The binder covers a surface of 2-iminobutanoate/2-iminopropanoate deaminase from Eubacteriales where helices bearing charged and hydrophobic side chains meet an adjoining loop. The binder is an antibody Fv. All structures and outcomes are computed rather than measured, so every effect on binding is a prediction.

Target: MEFKKEKVYTPLAATPTHNVSQAIKYGNLVFVSGMVGEDENEVLKEGLEAQCEQAFINMKNVLEAAGSSLEKVLFCQIFIAKREDRAIANEVWDRFFLNMDVGPARYTVVAPTVAEPYLFEITCVAGV

Starting design: VH: QITLKESGPTLVKPTQTLTLTCTVSGFSPSDYVIHWIRQPPGKALEWLGVIFGEGKTKYNAAFMSRLTITKDNSKNQVVLTMNNMDPVDTATYYCARIIAPTNSYAYWGQGTLVTVSS VL: DIQMTQSPSSLSASVGDRVTITCKASQDIFIHFAWYQQKPGKAPKLLIYDATKRHTGVPDRFSGSGYGTDFTFTISSLQPEDIATYFCQQGKDFPVTFGQGTKLEIK

Folding the sequences together gives this model.
Amino acid sequence: MEFKKEKVYTPLAATPTHNVSQAIKYGNLVFVSGMVGEDENEVLKEGLEAQCEQAFINMKNVLEAAGSSLEKVLFCQIFIAKREDRAIANEVWDRFFLNMDVGPARYTVVAPTVAEPYLFEITCVAGV
Amino acid sequence: QITLKESGPTLVKPTQTLTLTCTVSGFSPSDYVIHWIRQPPGKALEWLGVIFGEGKTKYNAAFMSRLTITKDNSKNQVVLTMNNMDPVDTATYYCARIIAPTNSYAYWGQGTLVTVSS
Amino acid sequence: DIQMTQSPSSLSASVGDRVTITCKASQDIFIHFAWYQQKPGKAPKLLIYDATKRHTGVPDRFSGSGYGTDFTFTISSLQPEDIATYFCQQGKDFPVTFGQGTKLEIK
């Protein structure tokens, strides 16, 4: 059986440019683009905690638009701008993923962001 | 069908220990977080504590010294134990399940009124 | 603990009226906020979660708005079956805390 790429879109997250999709659904899997701390009006939240919070909200909204949910997330990559920011990122992570004992696999790195005001980015792969 | 049901005594004397059992169906308590919440007559809801899927707990500090939440996943049961009951603990006791990822309670038991009096 | 201060404590309105209830958190709770309806002798019923999203089966006349510390619940056109007490709730931090409630009556 051959699956077709399906574009996922929601007005509840920032609209990408450069022919990037918010997510791609393929078979039983959803691949979500990197989510940063910008809301649907492309306003970047002030400070690390608010940016983390908004990035998770964006990811949740995109997953739901795909017929998925945070409970179906299999794998996440987290990018933080500074090593010292890991504790706050984990506090926000727990607000979204601590609700049961089987959470997603996770990869976390400290990496320069593409623009200096961005402090946090997350991406994931989920089931449907 | 998702259901939660509280069971246990409805009358308890002061100083006695209350034990309430929440029996769930339509989901496994190993997969979803179960909270205990009470409501004194005519008053706001009060959060008591939570047991997570792997068995870890968090308790409201106001009740922590006398409160224990346990579970038996094979019986689909979550148990609330509260020592040293007092008349001010008279309330309707609920177990509830959240909608992940938020701590918003979409599924509630019917509740059981526990009266603490001599 | 995060305090949730709800206003008004009681409210009387006519069928068809627009009803507004407010709730203020003592600190930033982002979107971790819900509204509930409770009728006498019944468990609370979730109406709005994540500050703005209607739970499944909740009529369109119920809506929520807000972010951060100030939240608003609206019934656009009051119906007779909406007689109940309404509660707000924060879910950001433990302990989870609730507003004291607004008792809604129909004139």

Numbering is sequential along each chain, with no antibody scheme applied. Binder residues are marked heavy or light, and all others belong to the target. The parent is the best design so far.

At the start, heavy V33, F52 and I98 gather around loop residue N99, while heavy A100 rests on E71. Along the helices, light F30 covers E49, A50 and E53, light I31 meets I57, and light H32 hydrogen-bonds to E53. Salt bridges join light D50 to K60 and light K53 to E64.

## Variant 1: heavy P101D

Relative to the parent, heavy P101D makes the predicted interaction stronger. The CDR-H3 proline lies against K60, L70 and F96. Aspartate gives up F96 but adds a hydrogen bond from its backbone to K60. Removing the proline ring may free the backbone to bond, outweighing the new acid's closeness to E64. The edit is carried forward.

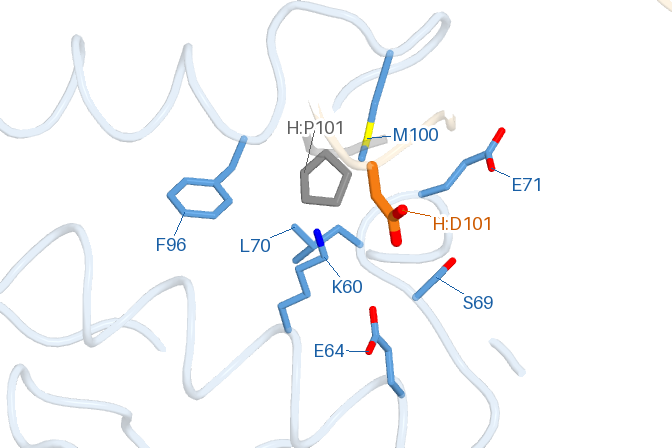
Heavy P101D near K60, E64 and L70, with the old side chain gray, the new one orange and target residues blue. In every panel, a dashed line is a polar contact in that particular model; a bond that most other predictions lack is treated as absent in the text.

## Variant 2: light K53Y

Here light K53Y is examined, and predicted binding is greatly diminished. In the parent, this CDR-L2 lysine hydrogen-bonds to N61 and pairs with E64. The variant has no reliable docked structure, but a neutral ring cannot keep the salt bridge, which probably contributes to the loss. The lysine stays.

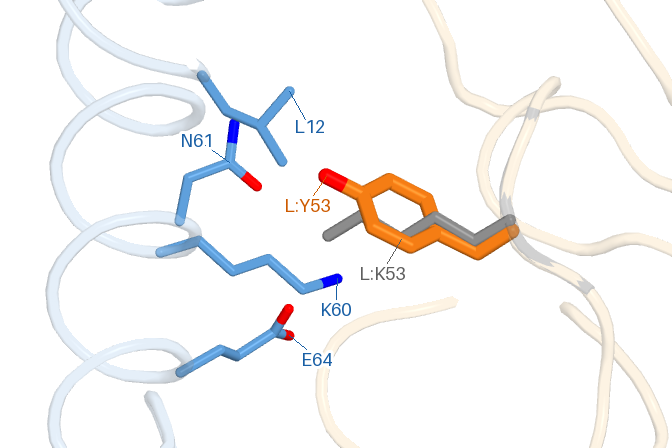
Light K53Y, laid onto the parent's pose, near K60, N61 and E64.

## Variant 3: heavy F52Y

If the binder takes on heavy F52Y, its engagement with the target will likely be preserved. Either ring at this CDR-H2 position rests on L98, and the added hydroxyl finds no partner. A hydrogen bond from heavy Y32 to E71 disappears at little apparent cost. The parent is retained.

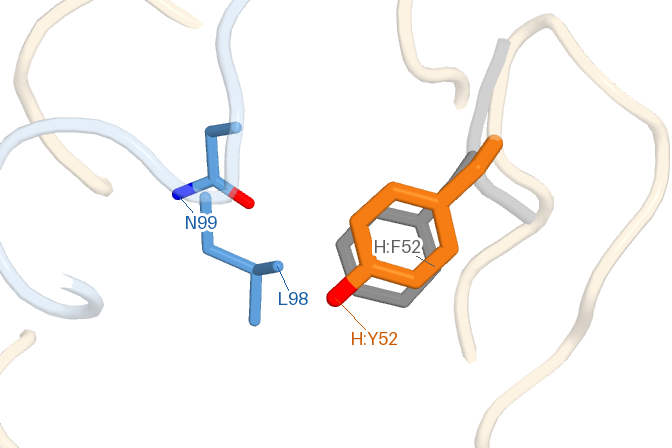
Heavy F52Y beside L98 and N99.

## Variant 4: light I31Y

Owing to light I31Y, the modelled complex weakens sharply. The CDR-L1 isoleucine makes an aliphatic contact with I57. Tyrosine may be too large for that space, although the variant's placement is too uncertain to show a clash. The edit is dropped.

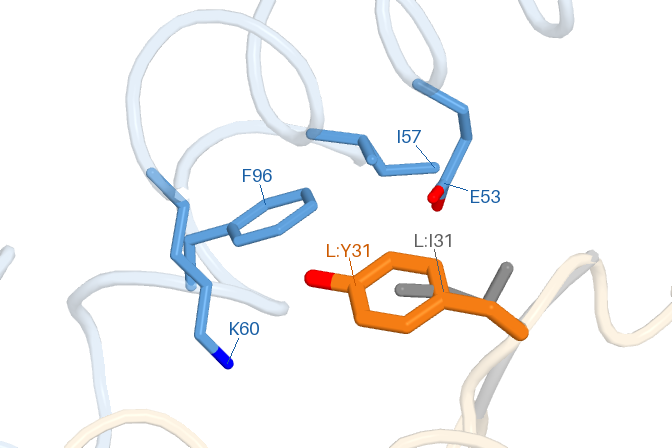
Light I31Y near E53, I57 and K60.

## Variant 5: heavy D31N/F52W/D101S

For the heavy D31N/F52W/D101S variant, predicted affinity stays about level. In CDR-H1, heavy N31 touches target D101 without the former charge repulsion. Heavy W52 keeps the L98 contact and hydrogen-bonds to that residue's backbone. Heavy S101 bonds to K60 and touches L70, removing an acid near E64. Against these apparent gains, heavy Y32 loses its bond to E71. The separate effects cannot be resolved, and the parent stands.

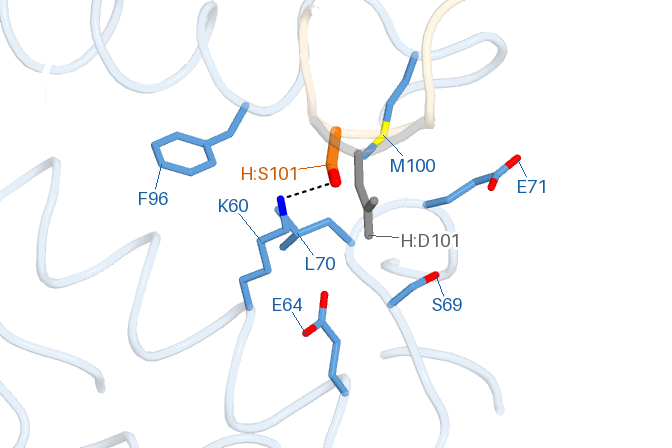
Heavy D101S near K60, E64 and L70.

## Variant 6: light K92A

Light K92A, when placed in the parent, seems highly favorable to predicted binding. The CDR-L3 lysine presses against R95, bringing positive charges together, whereas alanine only grazes R95 and L98. Relief of that repulsion is the likely benefit.

The heavy chain also resettles on the target loop. Heavy H35 gains a hydrogen bond to N99, the heavy E54 backbone bonds to target D101, and heavy F52 trades L98 for N99. Heavy Y32 loses its bond to E71, and heavy V33 draws back from N99. This variant becomes the parent.

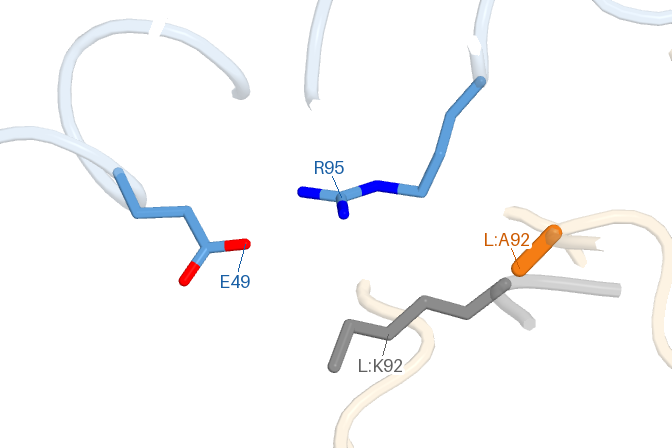
Light K92A near E49 and R95.

## Variant 7: heavy E54S

Relative to the parent, heavy E54S makes the predicted interaction neither stronger nor weaker. Serine in CDR-H2 keeps the backbone bond to target D101, adds another hydrogen bond to it and removes a like charge. Light D50 also no longer sits close to E64. These contacts do not explain the flat result, and the edit is not kept.

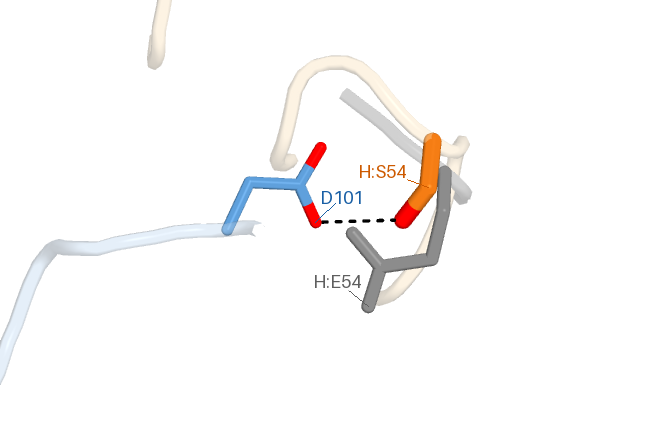
Heavy E54S beside target D101.

## Variant 8: heavy V33Q/F52Y/A100Y

Here heavy V33Q/F52Y/A100Y is examined, and modelled binding is severely diminished. In the parent, heavy V33 skims the target loop, heavy F52 spans N99, M100 and target D101, and heavy A100 fits against E71 and M100. Every replacement is larger, so crowding is plausible, but no dependable pose identifies the cause. Heavy F52Y alone is tolerated in an earlier parent, which tentatively points to the other edits. None is kept.

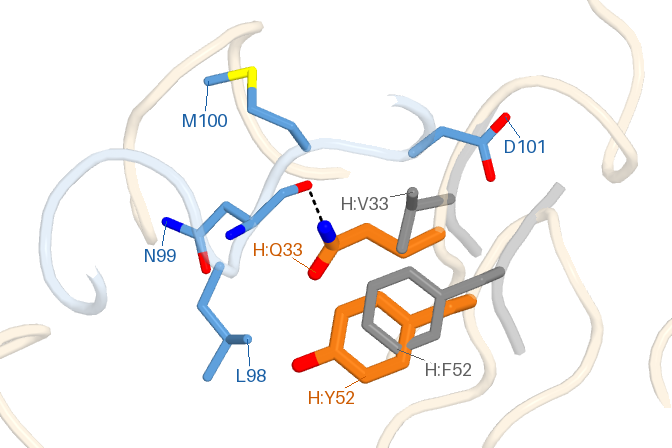
Heavy V33Q/F52Y near target L98, N99, M100 and D101.

## Variant 9: heavy V50N/D101I/N103E

If the binder takes on heavy V50N/D101I/N103E, its engagement is expected to be badly impaired. Heavy V50 in CDR-H2 only brushes N99, but the CDR-H3 positions anchor a polar network. Heavy D101 bonds to K60 and the backbone of L70 and E71, and heavy N103 to N99 and the R95 backbone. Isoleucine has no polar side chain and glutamate lacks asparagine's donor group, so this network may fail. The variant cannot be placed reliably and is set aside.

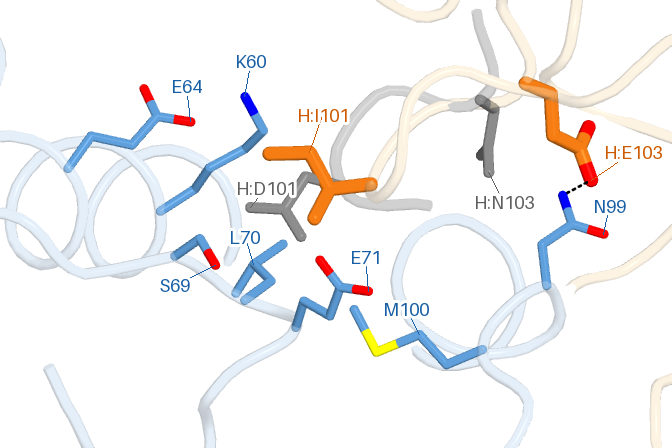
Heavy D101I/N103E near K60, L70, E71 and N99.

## Variant 10: light I31V/Y49F/D93I

Owing to light I31V/Y49F/D93I, the complex is predicted to weaken greatly, and its geometry becomes uncertain. Valine may reach I57 less well than isoleucine. In the parent, framework residue light Y49 has no lasting target contact and light D93 in CDR-L3 hardly reaches L98, so the contacts leave the size of the loss unexplained. The parent is unchanged.

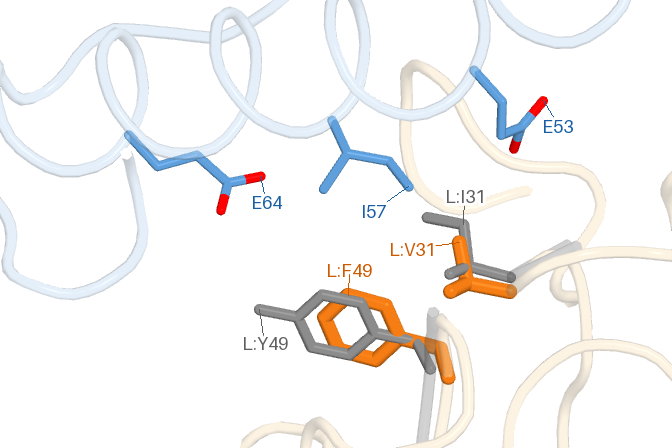
Light I31V/Y49F with E53, I57 and E64.

## Variant 11: light F30Y/D50N/A92L

For the light F30Y/D50N/A92L variant, computed affinity falls steeply. The edits add a hydroxyl to the ring covering E49, A50, E53 and R95, neutralize the partner of K60, and restore bulk beside R95. Losing the salt bridge is a plausible cause, but no trustworthy structure emerges and no edit is isolated. All are discarded.

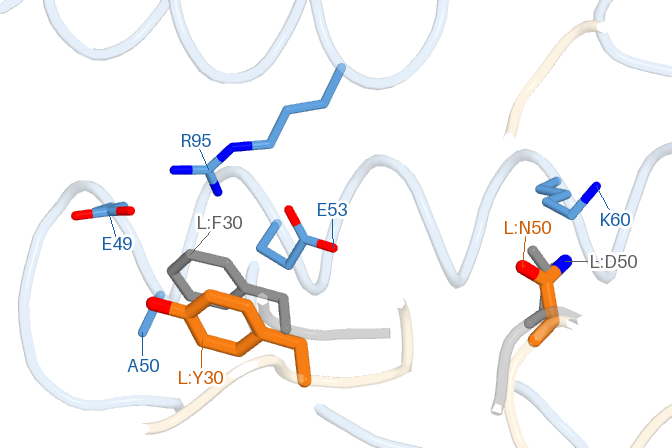
Light F30Y/D50N near E49, E53, K60 and R95.

## Variant 12: heavy G53N/E54S, light H32W

Heavy G53N/E54S with light H32W seems strongly unfavorable to predicted binding. Both heavy positions keep their backbone bonds to target D101. In CDR-L1, histidine bonds to E53 and lies against R95 and F96, whereas tryptophan gives up E53, meets K60 and F96, and bonds to the R95 backbone.

The binder shifts. Light F30 reaches F96 and light Y67 bonds to E53, but light K53 approaches the like-charged K60, and heavy H35, F52 and I98 all lose N99. The larger ring may lever the heavy chain away from that residue, though it is not tested alone. The parent stays.

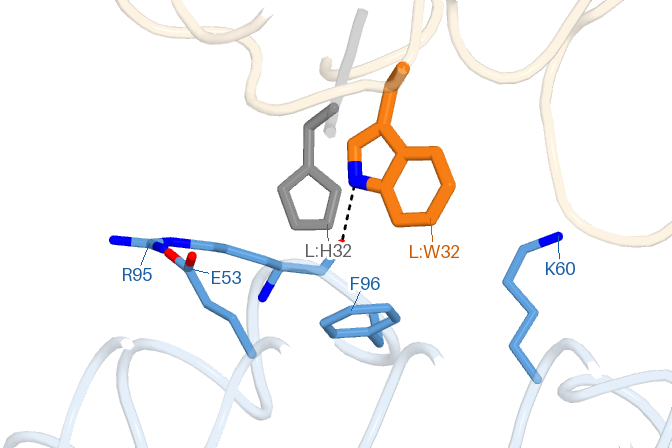
Light H32W among E53, K60, R95 and F96.

## Variant 13: heavy F52N

Relative to the parent, heavy F52N makes the predicted interaction far weaker. Phenylalanine lays a broad face across N99, M100 and target D101. A small polar amide probably cannot replace that surface, and the variant finds no well-defined binding position. The ring is retained.

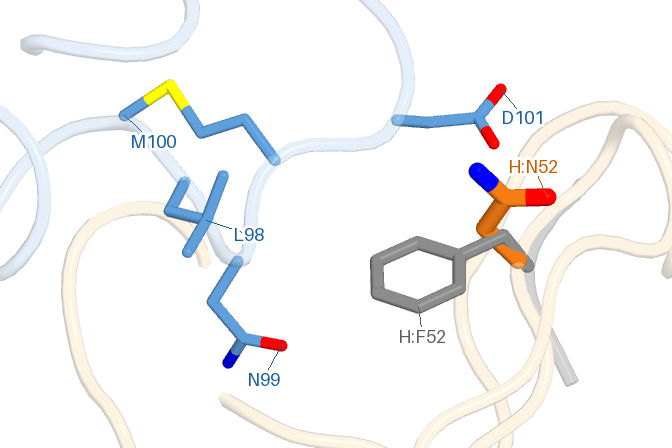
Heavy F52N beside target N99, M100 and D101.

## Variant 14: heavy E54S, light F30L/D50R

Here heavy E54S is examined with light F30L/D50R. Predicted binding is much diminished, with no convincing pose. Heavy E54S alone is neutral in this parent, which implicates the light edits. Arginine puts a positive charge where aspartate pairs with K60, and leucine offers the helices less surface than phenylalanine. Either may contribute, and the set is dropped.

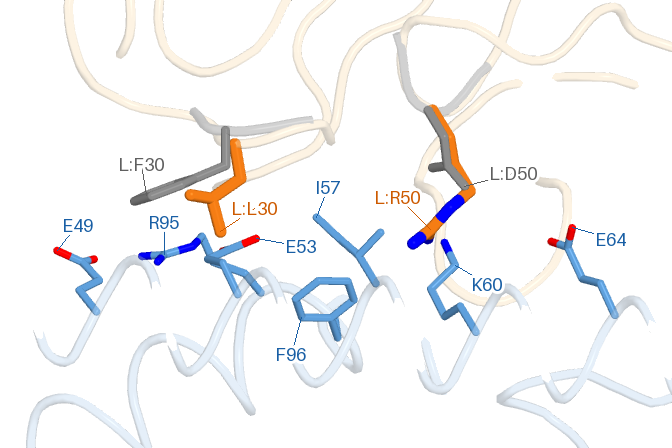
Light F30L/D50R, laid onto the parent's pose, near E49, E53, K60 and R95.

## Variant 15: heavy P29V/I99N/D101S

If the binder takes on heavy P29V/I99N/D101S, its engagement is expected to be enhanced. Heavy S101 keeps the bonds to K60 and the L70 and E71 backbone, adds one to S69, and removes a negative charge beside E71. Heavy position 29 in CDR-H1 still makes no stable contact, heavy N99 in CDR-H3 just grazes E71, and light F30 loses A50.

Serine offers the most visible explanation, but it is not isolated here, and variant 5 contains it without a gain. All three edits are carried forward.

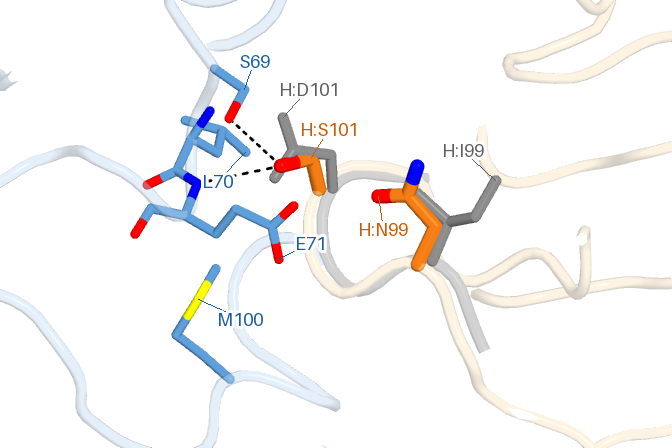
Heavy I99N/D101S near S69, L70 and E71.

## Variant 16: heavy E54S

With heavy E54S in the new parent, the modelled complex stays about as strong as before. Serine again exchanges charge repulsion for a hydrogen bond to target D101, while heavy V33 loses its contact with that residue. The backbone bond shared by glutamate and serine may be what matters here. The edit is not adopted.

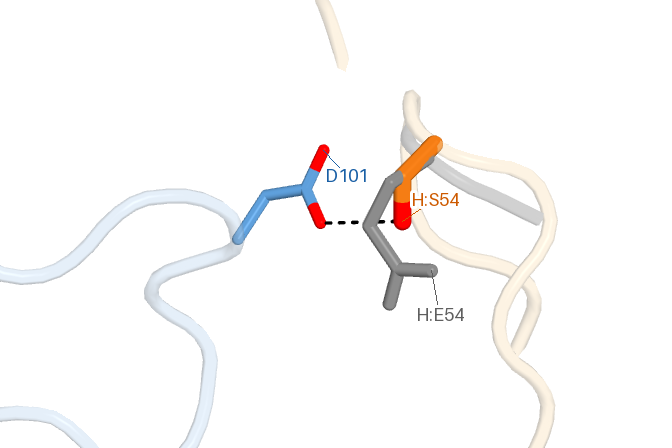
Heavy E54S next to target D101.

## Variant 17: heavy D31K

For the heavy D31K variant, predicted affinity stays level. Aspartate and lysine both scarcely reach target D101, probably too loosely for the charge reversal to count. The parent is retained.

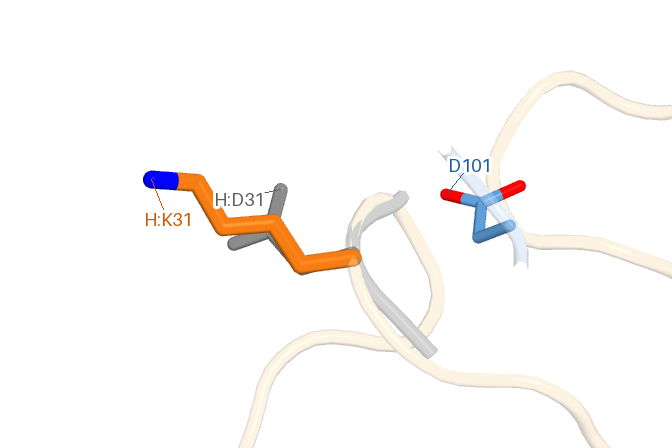
Heavy D31K near target D101.

## What the target favors

The best design is variant 15, which carries heavy P29V/I99N/P101S and light K92A relative to the start. It is predicted to bind far better than the starting design, with a confidently modelled interface.

Final design: VH: QITLKESGPTLVKPTQTLTLTCTVSGFSVSDYVIHWIRQPPGKALEWLGVIFGEGKTKYNAAFMSRLTITKDNSKNQVVLTMNNMDPVDTATYYCARINASTNSYAYWGQGTLVTVSS VL: DIQMTQSPSSLSASVGDRVTITCKASQDIFIHFAWYQQKPGKAPKLLIYDATKRHTGVPDRFSGSGYGTDFTFTISSLQPEDIATYFCQQGADFPVTFGQGTKLEIK

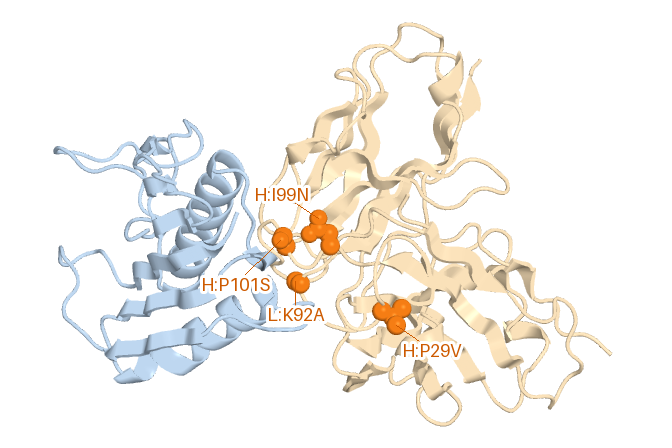
The final complex, with the target pale blue, the binder pale orange and side chains that differ from the start as orange spheres.

On the target loop, the predictions favor an aromatic ring at heavy 52, with target N99 held by hydrogen bonds from heavy H35 and N103 and flanked by heavy I98, heavy A100 and light F94. At heavy 101 they favor a small polar residue that can bond to K60 and the stretch from S69 to E71. Heavy 31 and 54 tolerate the single edits tried.

On the helices, they favor complementary charges, with lysine at light 53 facing E64 and, less directly tested, aspartate at light 50 facing K60. Light 92 does best small and uncharged beside R95. The preferred packing comes from light F30, an aliphatic light I31 on I57, and light H32, which also bonds to E53.

The predictions argue against a positive charge beside R95, broken salt bridges, a small polar residue at heavy 52 and a large ring at light 31. Added bulk at light 32, heavy 33 or heavy 100 also looks risky, though that evidence comes only from combined edits.